# Reshaping a nanobody interface against the flagellar chaperone FliS

The nanobody covered a surface of the bacterial flagellar secretion chaperone FliS made of a short strand and neighbouring helices, where hydrophobic side chains lay beside acidic ones. All structures and binding outcomes were computed from models of the complex, and none was measured.

Target sequence: MYCNGVQSYRKTNVTTSDPARLIILCYEGAIDSLKLAKQKMKEKDYEKKETAIINAQDIINELLCSLDFERGGEIAINLSSLYNYMIRRILHGDVNRDTGAIDEVIGMLNELLSAWRELALKTERQIQTAQDSLYCQKRAVGSGYISV

Starting nanobody: EVQLLESGGGLVQAGDSLRLSCAASGRTSSINAMGWFRQAPGKEREFVAAIYWRGGVTYYADSVKGRFTISRDNAKNTVYLQMNSLKPEDTAIYYCAASERLLARSIIRPERYDYWGQGTQVTVSS

Predicted structure:
Amino acid sequence: MYCNGVQSYRKTNVTTSDPARLIILCYEGAIDSLKLAKQKMKEKDYEKKETAIINAQDIINELLCSLDFERGGEIAINLSSLYNYMIRRILHGDVNRDTGAIDEVIGMLNELLSAWRELALKTERQIQTAQDSLYCQKRAVGSGYISV
Amino acid sequence: EVQLLESGGGLVQAGDSLRLSCAASGRTSSINAMGWFRQAPGKEREFVAAIYWRGGVTYYADSVKGRFTISRDNAKNTVYLQMNSLKPEDTAIYYCAASERLLARSIIRPERYDYWGQGTQVTVSS
């Protein structure tokens, strides 16, 4: 379950409208799939458990393949190491029926997801603060000036 | 179990606009993304644009960015491709595709899509 090196090295000339939202959706999807895998493992529904494991690893591999090493530098290298570890750790947990290993990955994904949500929230606050400042400036001018 | 039906293709002149539609039917609740690919004569199928069903995140190939706009109508399970400022190089069969997978960068890869339409011809004359 490794990232395809050819795709990672290709010059891919596409633009996405909301990269942060996409990343958040991927994290949420991977976490949900791992939780489902744990549930199906306990229920001994091994077919649905396997599907959930494969889906979680597929999503984490999408995150791995989306890293930009040229722009991301050391952060991208560190994330790559973490995603590779998660994929291996999920395999270990699945093979050995070790839900603790799966819980470890869920915890790691939740911490990273929290960081991505904080980044997205900071962006929203900066936009809202600018809008609020503009509104307050507009009201002050209107109260000291003849309205049009 | 998901069927895709494209419409809106045709013959136009350079500089004209066309709007393609792709209606999805069947078990559409499983779809995470829909997109458009095109294939010109003698070339491989190439990515054009895609949109996520949740959140409306869009992708565009650089060759169409600023000229084409992908949008969706979730109530009708339909995706649209508004193609403006058409060029002869845009001449191709345009295929609608849908994926049940949650994709990131591999959204440009045709093999990651589970369902395909039959295609609609777009011909742009000089």

Numbering runs sequentially along each chain, without an antibody scheme, and residues belong to the binder unless assigned to the target. Initially, CDR2 and nearby framework residues lay along target N13 to S17 and against target R21 and L22. CDR3 covered the helices, with L102 on target C26 and I59, and R112 forming salt bridges to target D58 and E62.

## Round 1: G56→R and R109→Y

G56→R in CDR2 with R109→Y in CDR3 left predicted binding about the same. Position 56 went from grazing target S17 to hydrogen bonding with it through the backbone, while neither residue at 109 made steady contact. The starting design remained the running best.

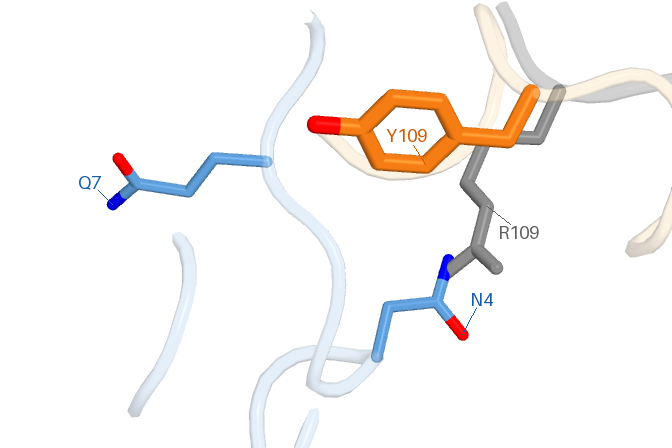
R109→Y near target N4 and Q7, with the old side chain gray, the new one orange and target residues blue. In every panel, a dashed line is a polar contact in that particular model; the discussion ignores those that don't recur across predictions.

## Round 2: Y52→L

Predicted binding was stronger with Y52→L, which was kept. The CDR2 tyrosine had rested on target L22, whereas leucine only brushed target L22 and L25. V57 and A104 now packed against target L22, and A104 stopped packing against target E62. Removing the ring may have let these residues settle around the target leucine.

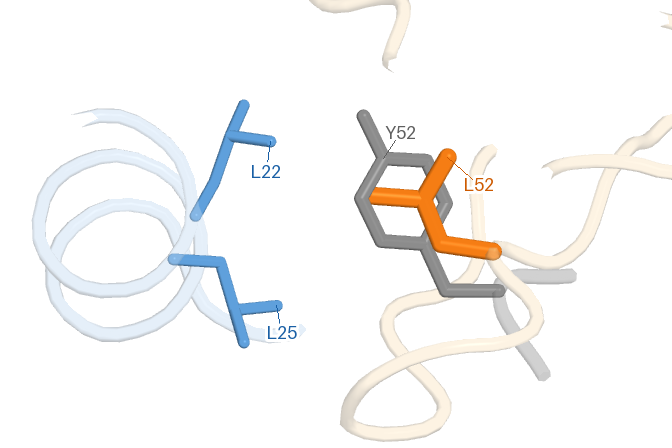
Y52→L beside target L22 and L25.

## Round 3: A104→I, R105→K and S106→G

Together, A104→I, R105→K and S106→G strengthened predicted binding, and all entered the running best. Alanine had packed only against target L22, but isoleucine also reached target C26, E62, L63 and S66. Position 105 moved from target V6 to S66. The serine's hydrogen bond to target E62 gave way to a backbone one, so all three CDR3 positions now bonded that glutamate through their main chain. Better filling of the helical surface probably helped, although no substitution was isolated.

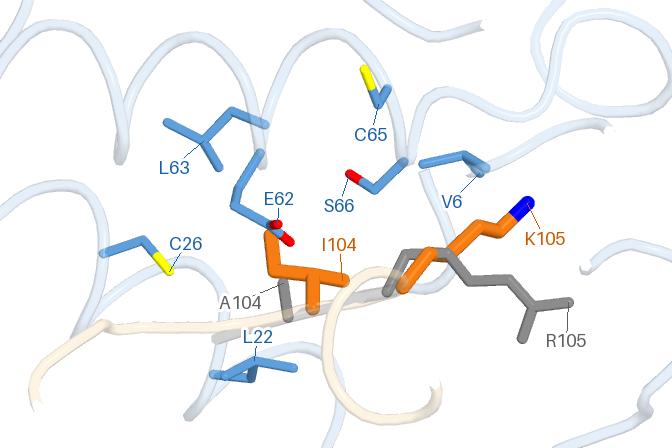
A104→I and R105→K with target V6, L22, C26, E62, L63 and S66.

## Round 4: L103→A and K105→H

L103→A with K105→H made predicted binding much weaker, and the pair was dropped. L103 had lain against target E62, while K105 had contacted target E62 and S66. The variant could not be placed reliably on FliS, and the two effects could not be separated.

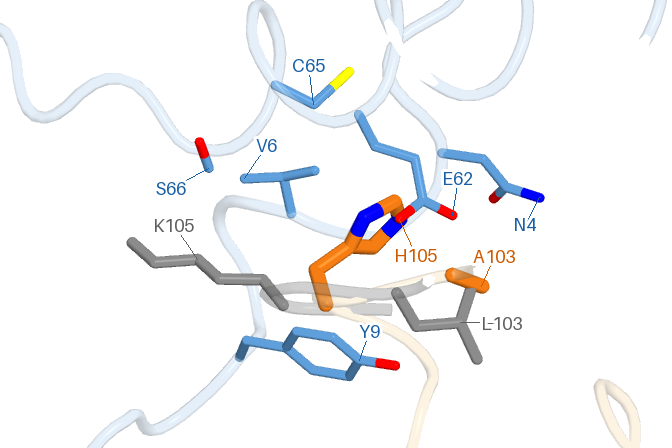
L103→A and K105→H near target Y9, E62, C65 and S66.

## Round 5: Y59→G and R109→Y

Combining Y59→G and R109→Y gave stronger predicted binding and a new running best. In CDR2, glycine gave up the tyrosine's packing against target V14, T16 and L22, and T58 lost some hydrogen bonding. In exchange, L52, R54 and V57 gained contacts with target L22, L25 and D18, respectively. Position 109 shifted from target Y9 to Y2 and V6. CDR2 may have reseated once the ring was gone, but either substitution could have contributed.

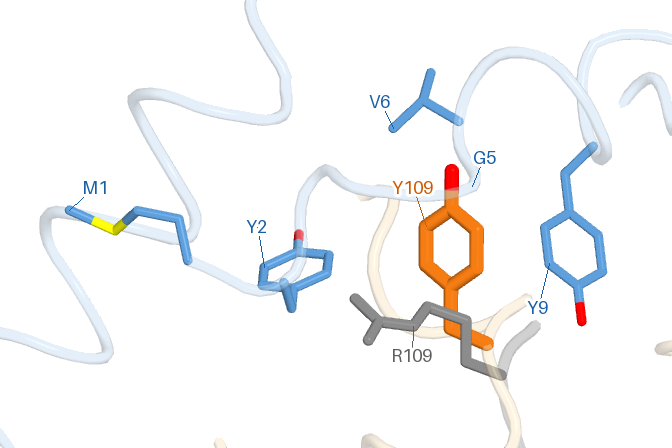
R109→Y among target Y2, V6 and Y9.

## Round 6: W53→L

W53→L weakened predicted binding and was not kept. Neither side chain at this CDR2 position touched FliS steadily, yet R54, D62 and I104 lost contacts with target L25, T15 and I23, respectively. The tryptophan may have acted indirectly by supporting the loop's shape.

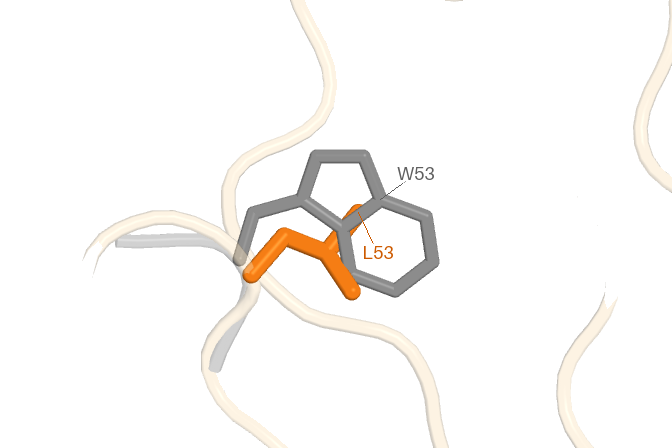
W53→L, with no target residue close enough to draw.

## Round 7: G106→T and I108→L

Predicted binding was much weaker after G106→T and I108→L, and both were discarded. Threonine hydrogen bonded to target E62 and added packing against target E62 and C65, but leucine lost the isoleucine's contact with target V14. Hydrogen bonds to target T15 and S17 also disappeared. Extra bulk at 106 or altered branching at 108 may have disturbed the fit along the strand.

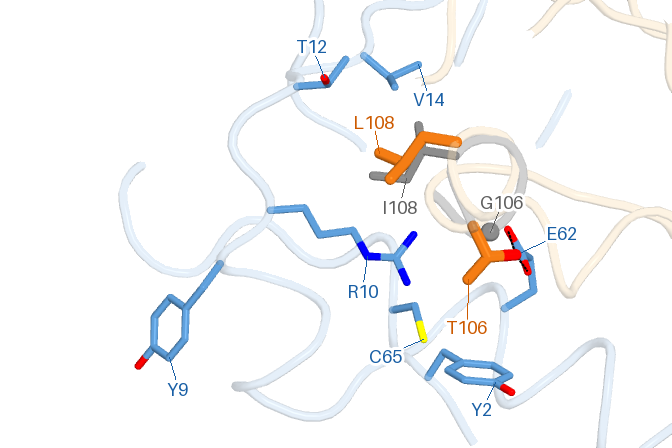
G106→T and I108→L with target T12, V14, E62 and C65.

## Round 8: R54→T, G59→A and Y109→N

R54→T, G59→A and Y109→N together made no appreciable difference to predicted binding, so the running best stood. Threonine preserved the contact with target L25, and alanine, like glycine, only skimmed the strand. Asparagine lost the packing against target Y2 and V6, suggesting that this packing was dispensable or its loss was offset.

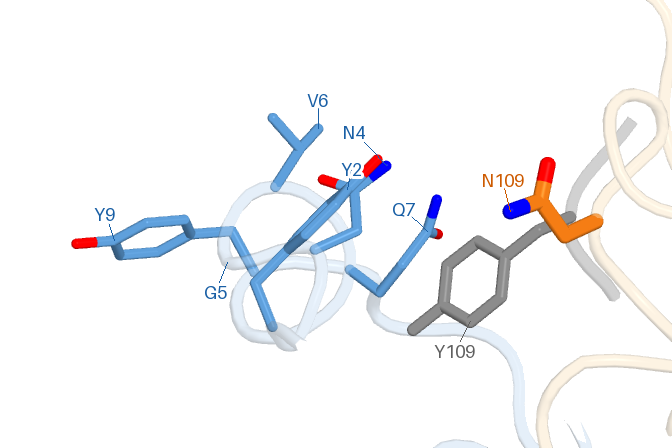
Y109→N near target Y2, V6 and Y9.

## Round 9: R101→E

The charge reversal R101→E greatly weakened predicted binding and was rejected. This CDR3 arginine had formed a salt bridge with target D58, and the variant had no dependable binding mode. Glutamate probably turned an attraction into a repulsion.

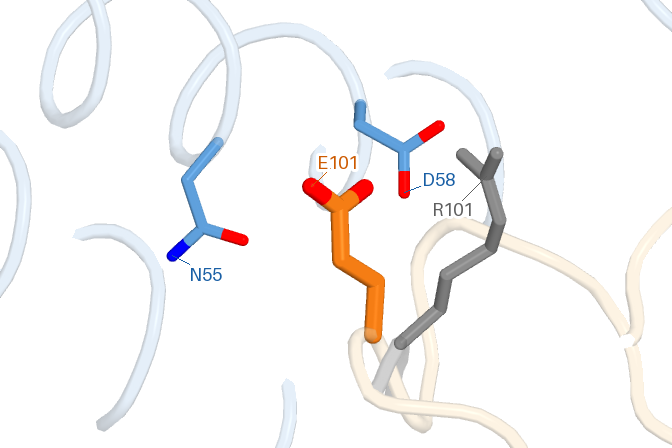
R101→E, overlaid on the earlier design's pose, near target N55 and D58.

## Round 10: L103→I

With L103→I, predicted binding was much weaker, so leucine stayed. It had packed against target E62, and no convincing complex emerged for its isomer. Isoleucine branches closer to the backbone, so this CDR3 site seemed to depend on shape as well as hydrophobicity.

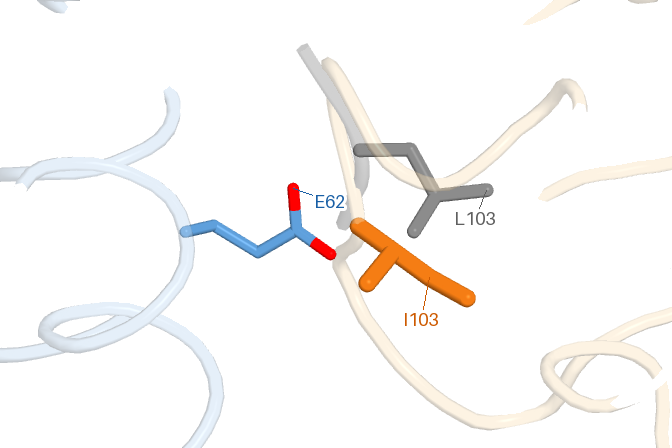
L103→I beside target E62.

## Round 11: I107→Y

I107→Y made predicted binding stronger and was carried forward. Isoleucine had only grazed target V14 and T16, whereas tyrosine hydrogen bonded to that threonine. Its length and hydroxyl plausibly suited the polar side chain. Elsewhere in CDR3, K105 and R112 gained contacts with target Y9, and I108 with target T12, while packing against target Y2 and L25 was lost.

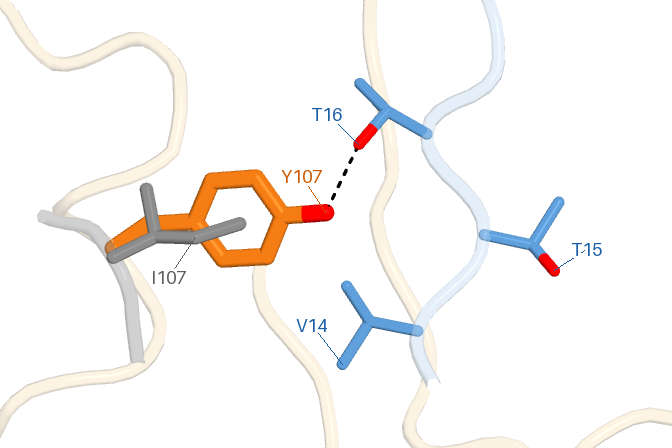
I107→Y alongside target V14, T15 and T16.

## Round 12: I104→G

Much weaker predicted binding followed I104→G, which was discarded. Isoleucine had spanned target L22, I23, C26, E62, L63 and S66, and without it the nanobody's placement became uncertain. Glycine presumably left this largely hydrophobic site empty and loosened the loop.

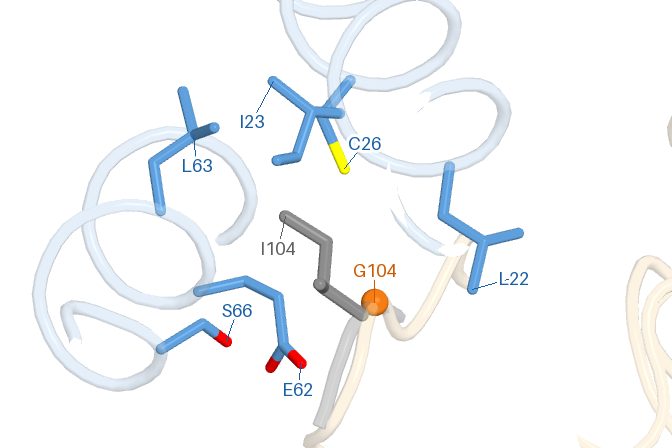
I104→G, overlaid on the earlier design's pose, with target L22, I23, C26, E62, L63 and S66.

## Round 13: K105→F

K105→F left predicted binding far weaker, and lysine was retained. It had packed against target Y9 and S66 and hydrogen bonded to that serine's backbone. The variant yielded no trustworthy pose. A rigid ring probably could not replace the flexible, positively charged chain, a reading consistent with the histidine variant in round 4.

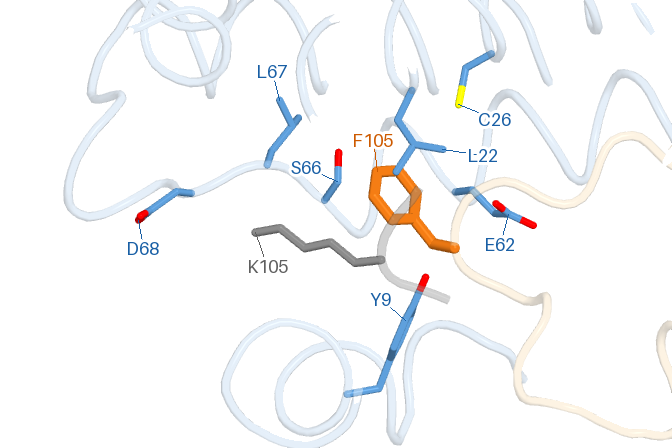
K105→F near target Y9, E62, S66, L67 and D68.

## Round 14: R112→I

Predicted binding became far weaker with R112→I, which was not adopted. Arginine had formed salt bridges with target D58 and E62 and a hydrogen bond with target Y9. Isoleucine made no steady contact, and K105 lost its backbone bond to target S66. The acidic patch appeared to need a long, positive partner here.

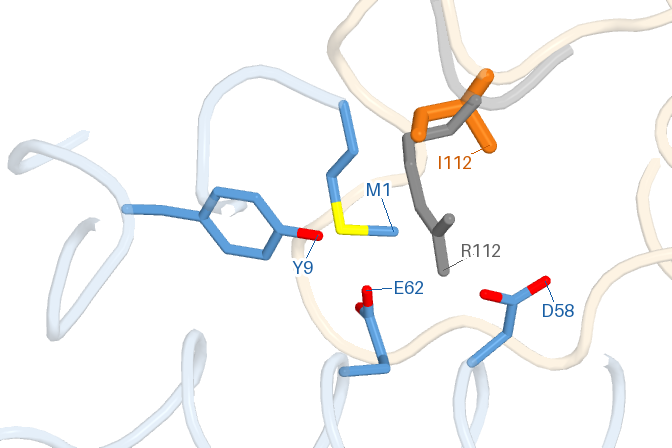
R112→I with target Y9, D58 and E62.

## Round 15: Y109→D

Y109→D gave weaker predicted binding, so tyrosine stayed. In the running best it lay against target N4 and Y9 and hydrogen bonded to the backbone of target R10. Aspartate kept only the contact with target Y9. Since asparagine had been tolerated in a different combination in round 8, negative charge may have mattered as well as lost reach.

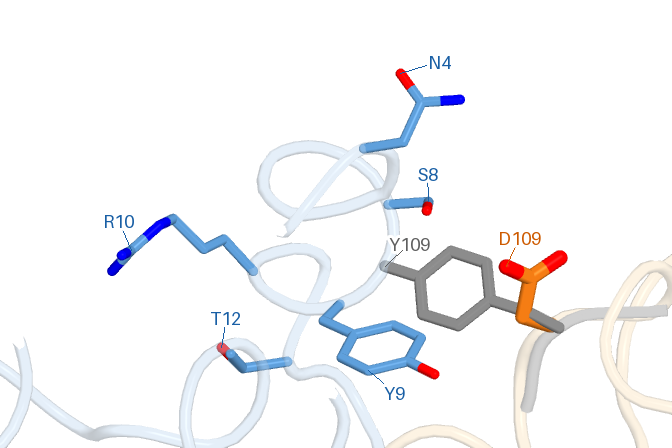
Y109→D beside target N4, Y9 and R10.

## Round 16: I104→Y

Predicted binding was weaker with I104→Y, leaving the running best unchanged. Tyrosine kept much of the packing and reached target P19, but lost target C26 and L63, while K105 came away from target Y9. The ring seemed to fit between the helices less well than a compact aliphatic group.

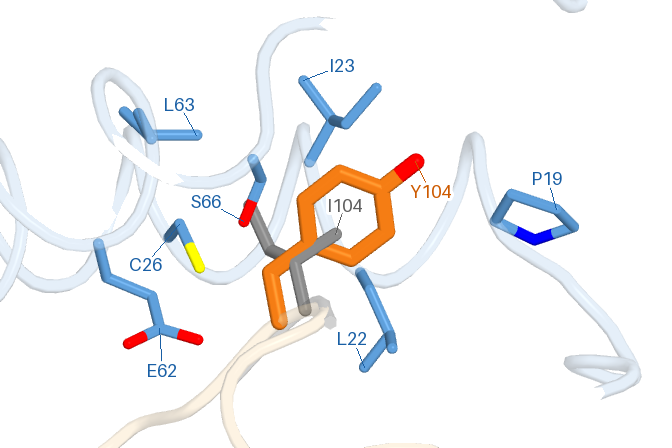
I104→Y among target P19, L22, C26, E62 and L63.

## Round 17: L103→I and G106→E

Pairing L103→I with G106→E made predicted binding much weaker, and neither was kept. Both original residues had contacted target E62, and the variant had no reliable placement. A new glutamate might be repelled there, but L103→I alone had already caused a large loss.

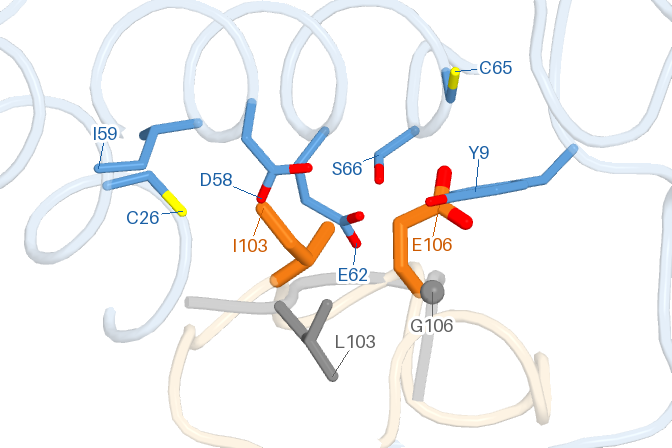
L103→I and G106→E, overlaid on the earlier design's pose, near target D58, E62, C65 and S66.

## The final design and what FliS favored

The overall best design came from round 11, with predicted binding far stronger than at the start and a confidently modelled interface. It carried Y52→L, Y59→G, A104→I, R105→K, S106→G, I107→Y and R109→Y.

Final nanobody: EVQLLESGGGLVQAGDSLRLSCAASGRTSSINAMGWFRQAPGKEREFVAAILWRGGVTGYADSVKGRFTISRDNAKNTVYLQMNSLKPEDTAIYYCAASERLLIKGYIYPERYDYWGQGTQVTVSS

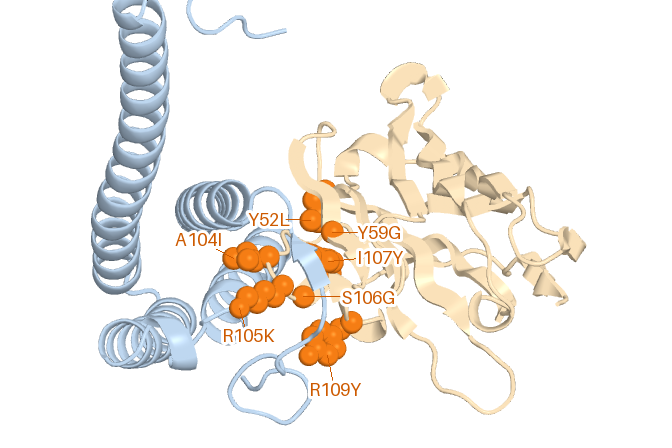
The final complex, with the target pale blue, the binder pale orange and side chains that differ from the start as orange spheres.

The predictions favored an interface led by CDR3, with arginines at 101 and 112 facing the acidic patch of target D58 and E62, leucine at 103, and isoleucine at 104 filling the site around target L22, C26 and L63. They also favored a flexible lysine at 105 and tyrosine at 107 reaching target T16. Glycine at 106, isoleucine at 108 and tyrosine at 109 suited this arrangement, though that evidence came mostly from combined substitutions. In CDR2, leucine was preferred to tyrosine at 52, a small residue was accommodated at 59, and W53 mattered without steady target contact.

The predictions argued against acidic residues at 101 or 109, removal of the charge at 112, rings at 104 or 105, an empty site at 104, and branching near the backbone at 103.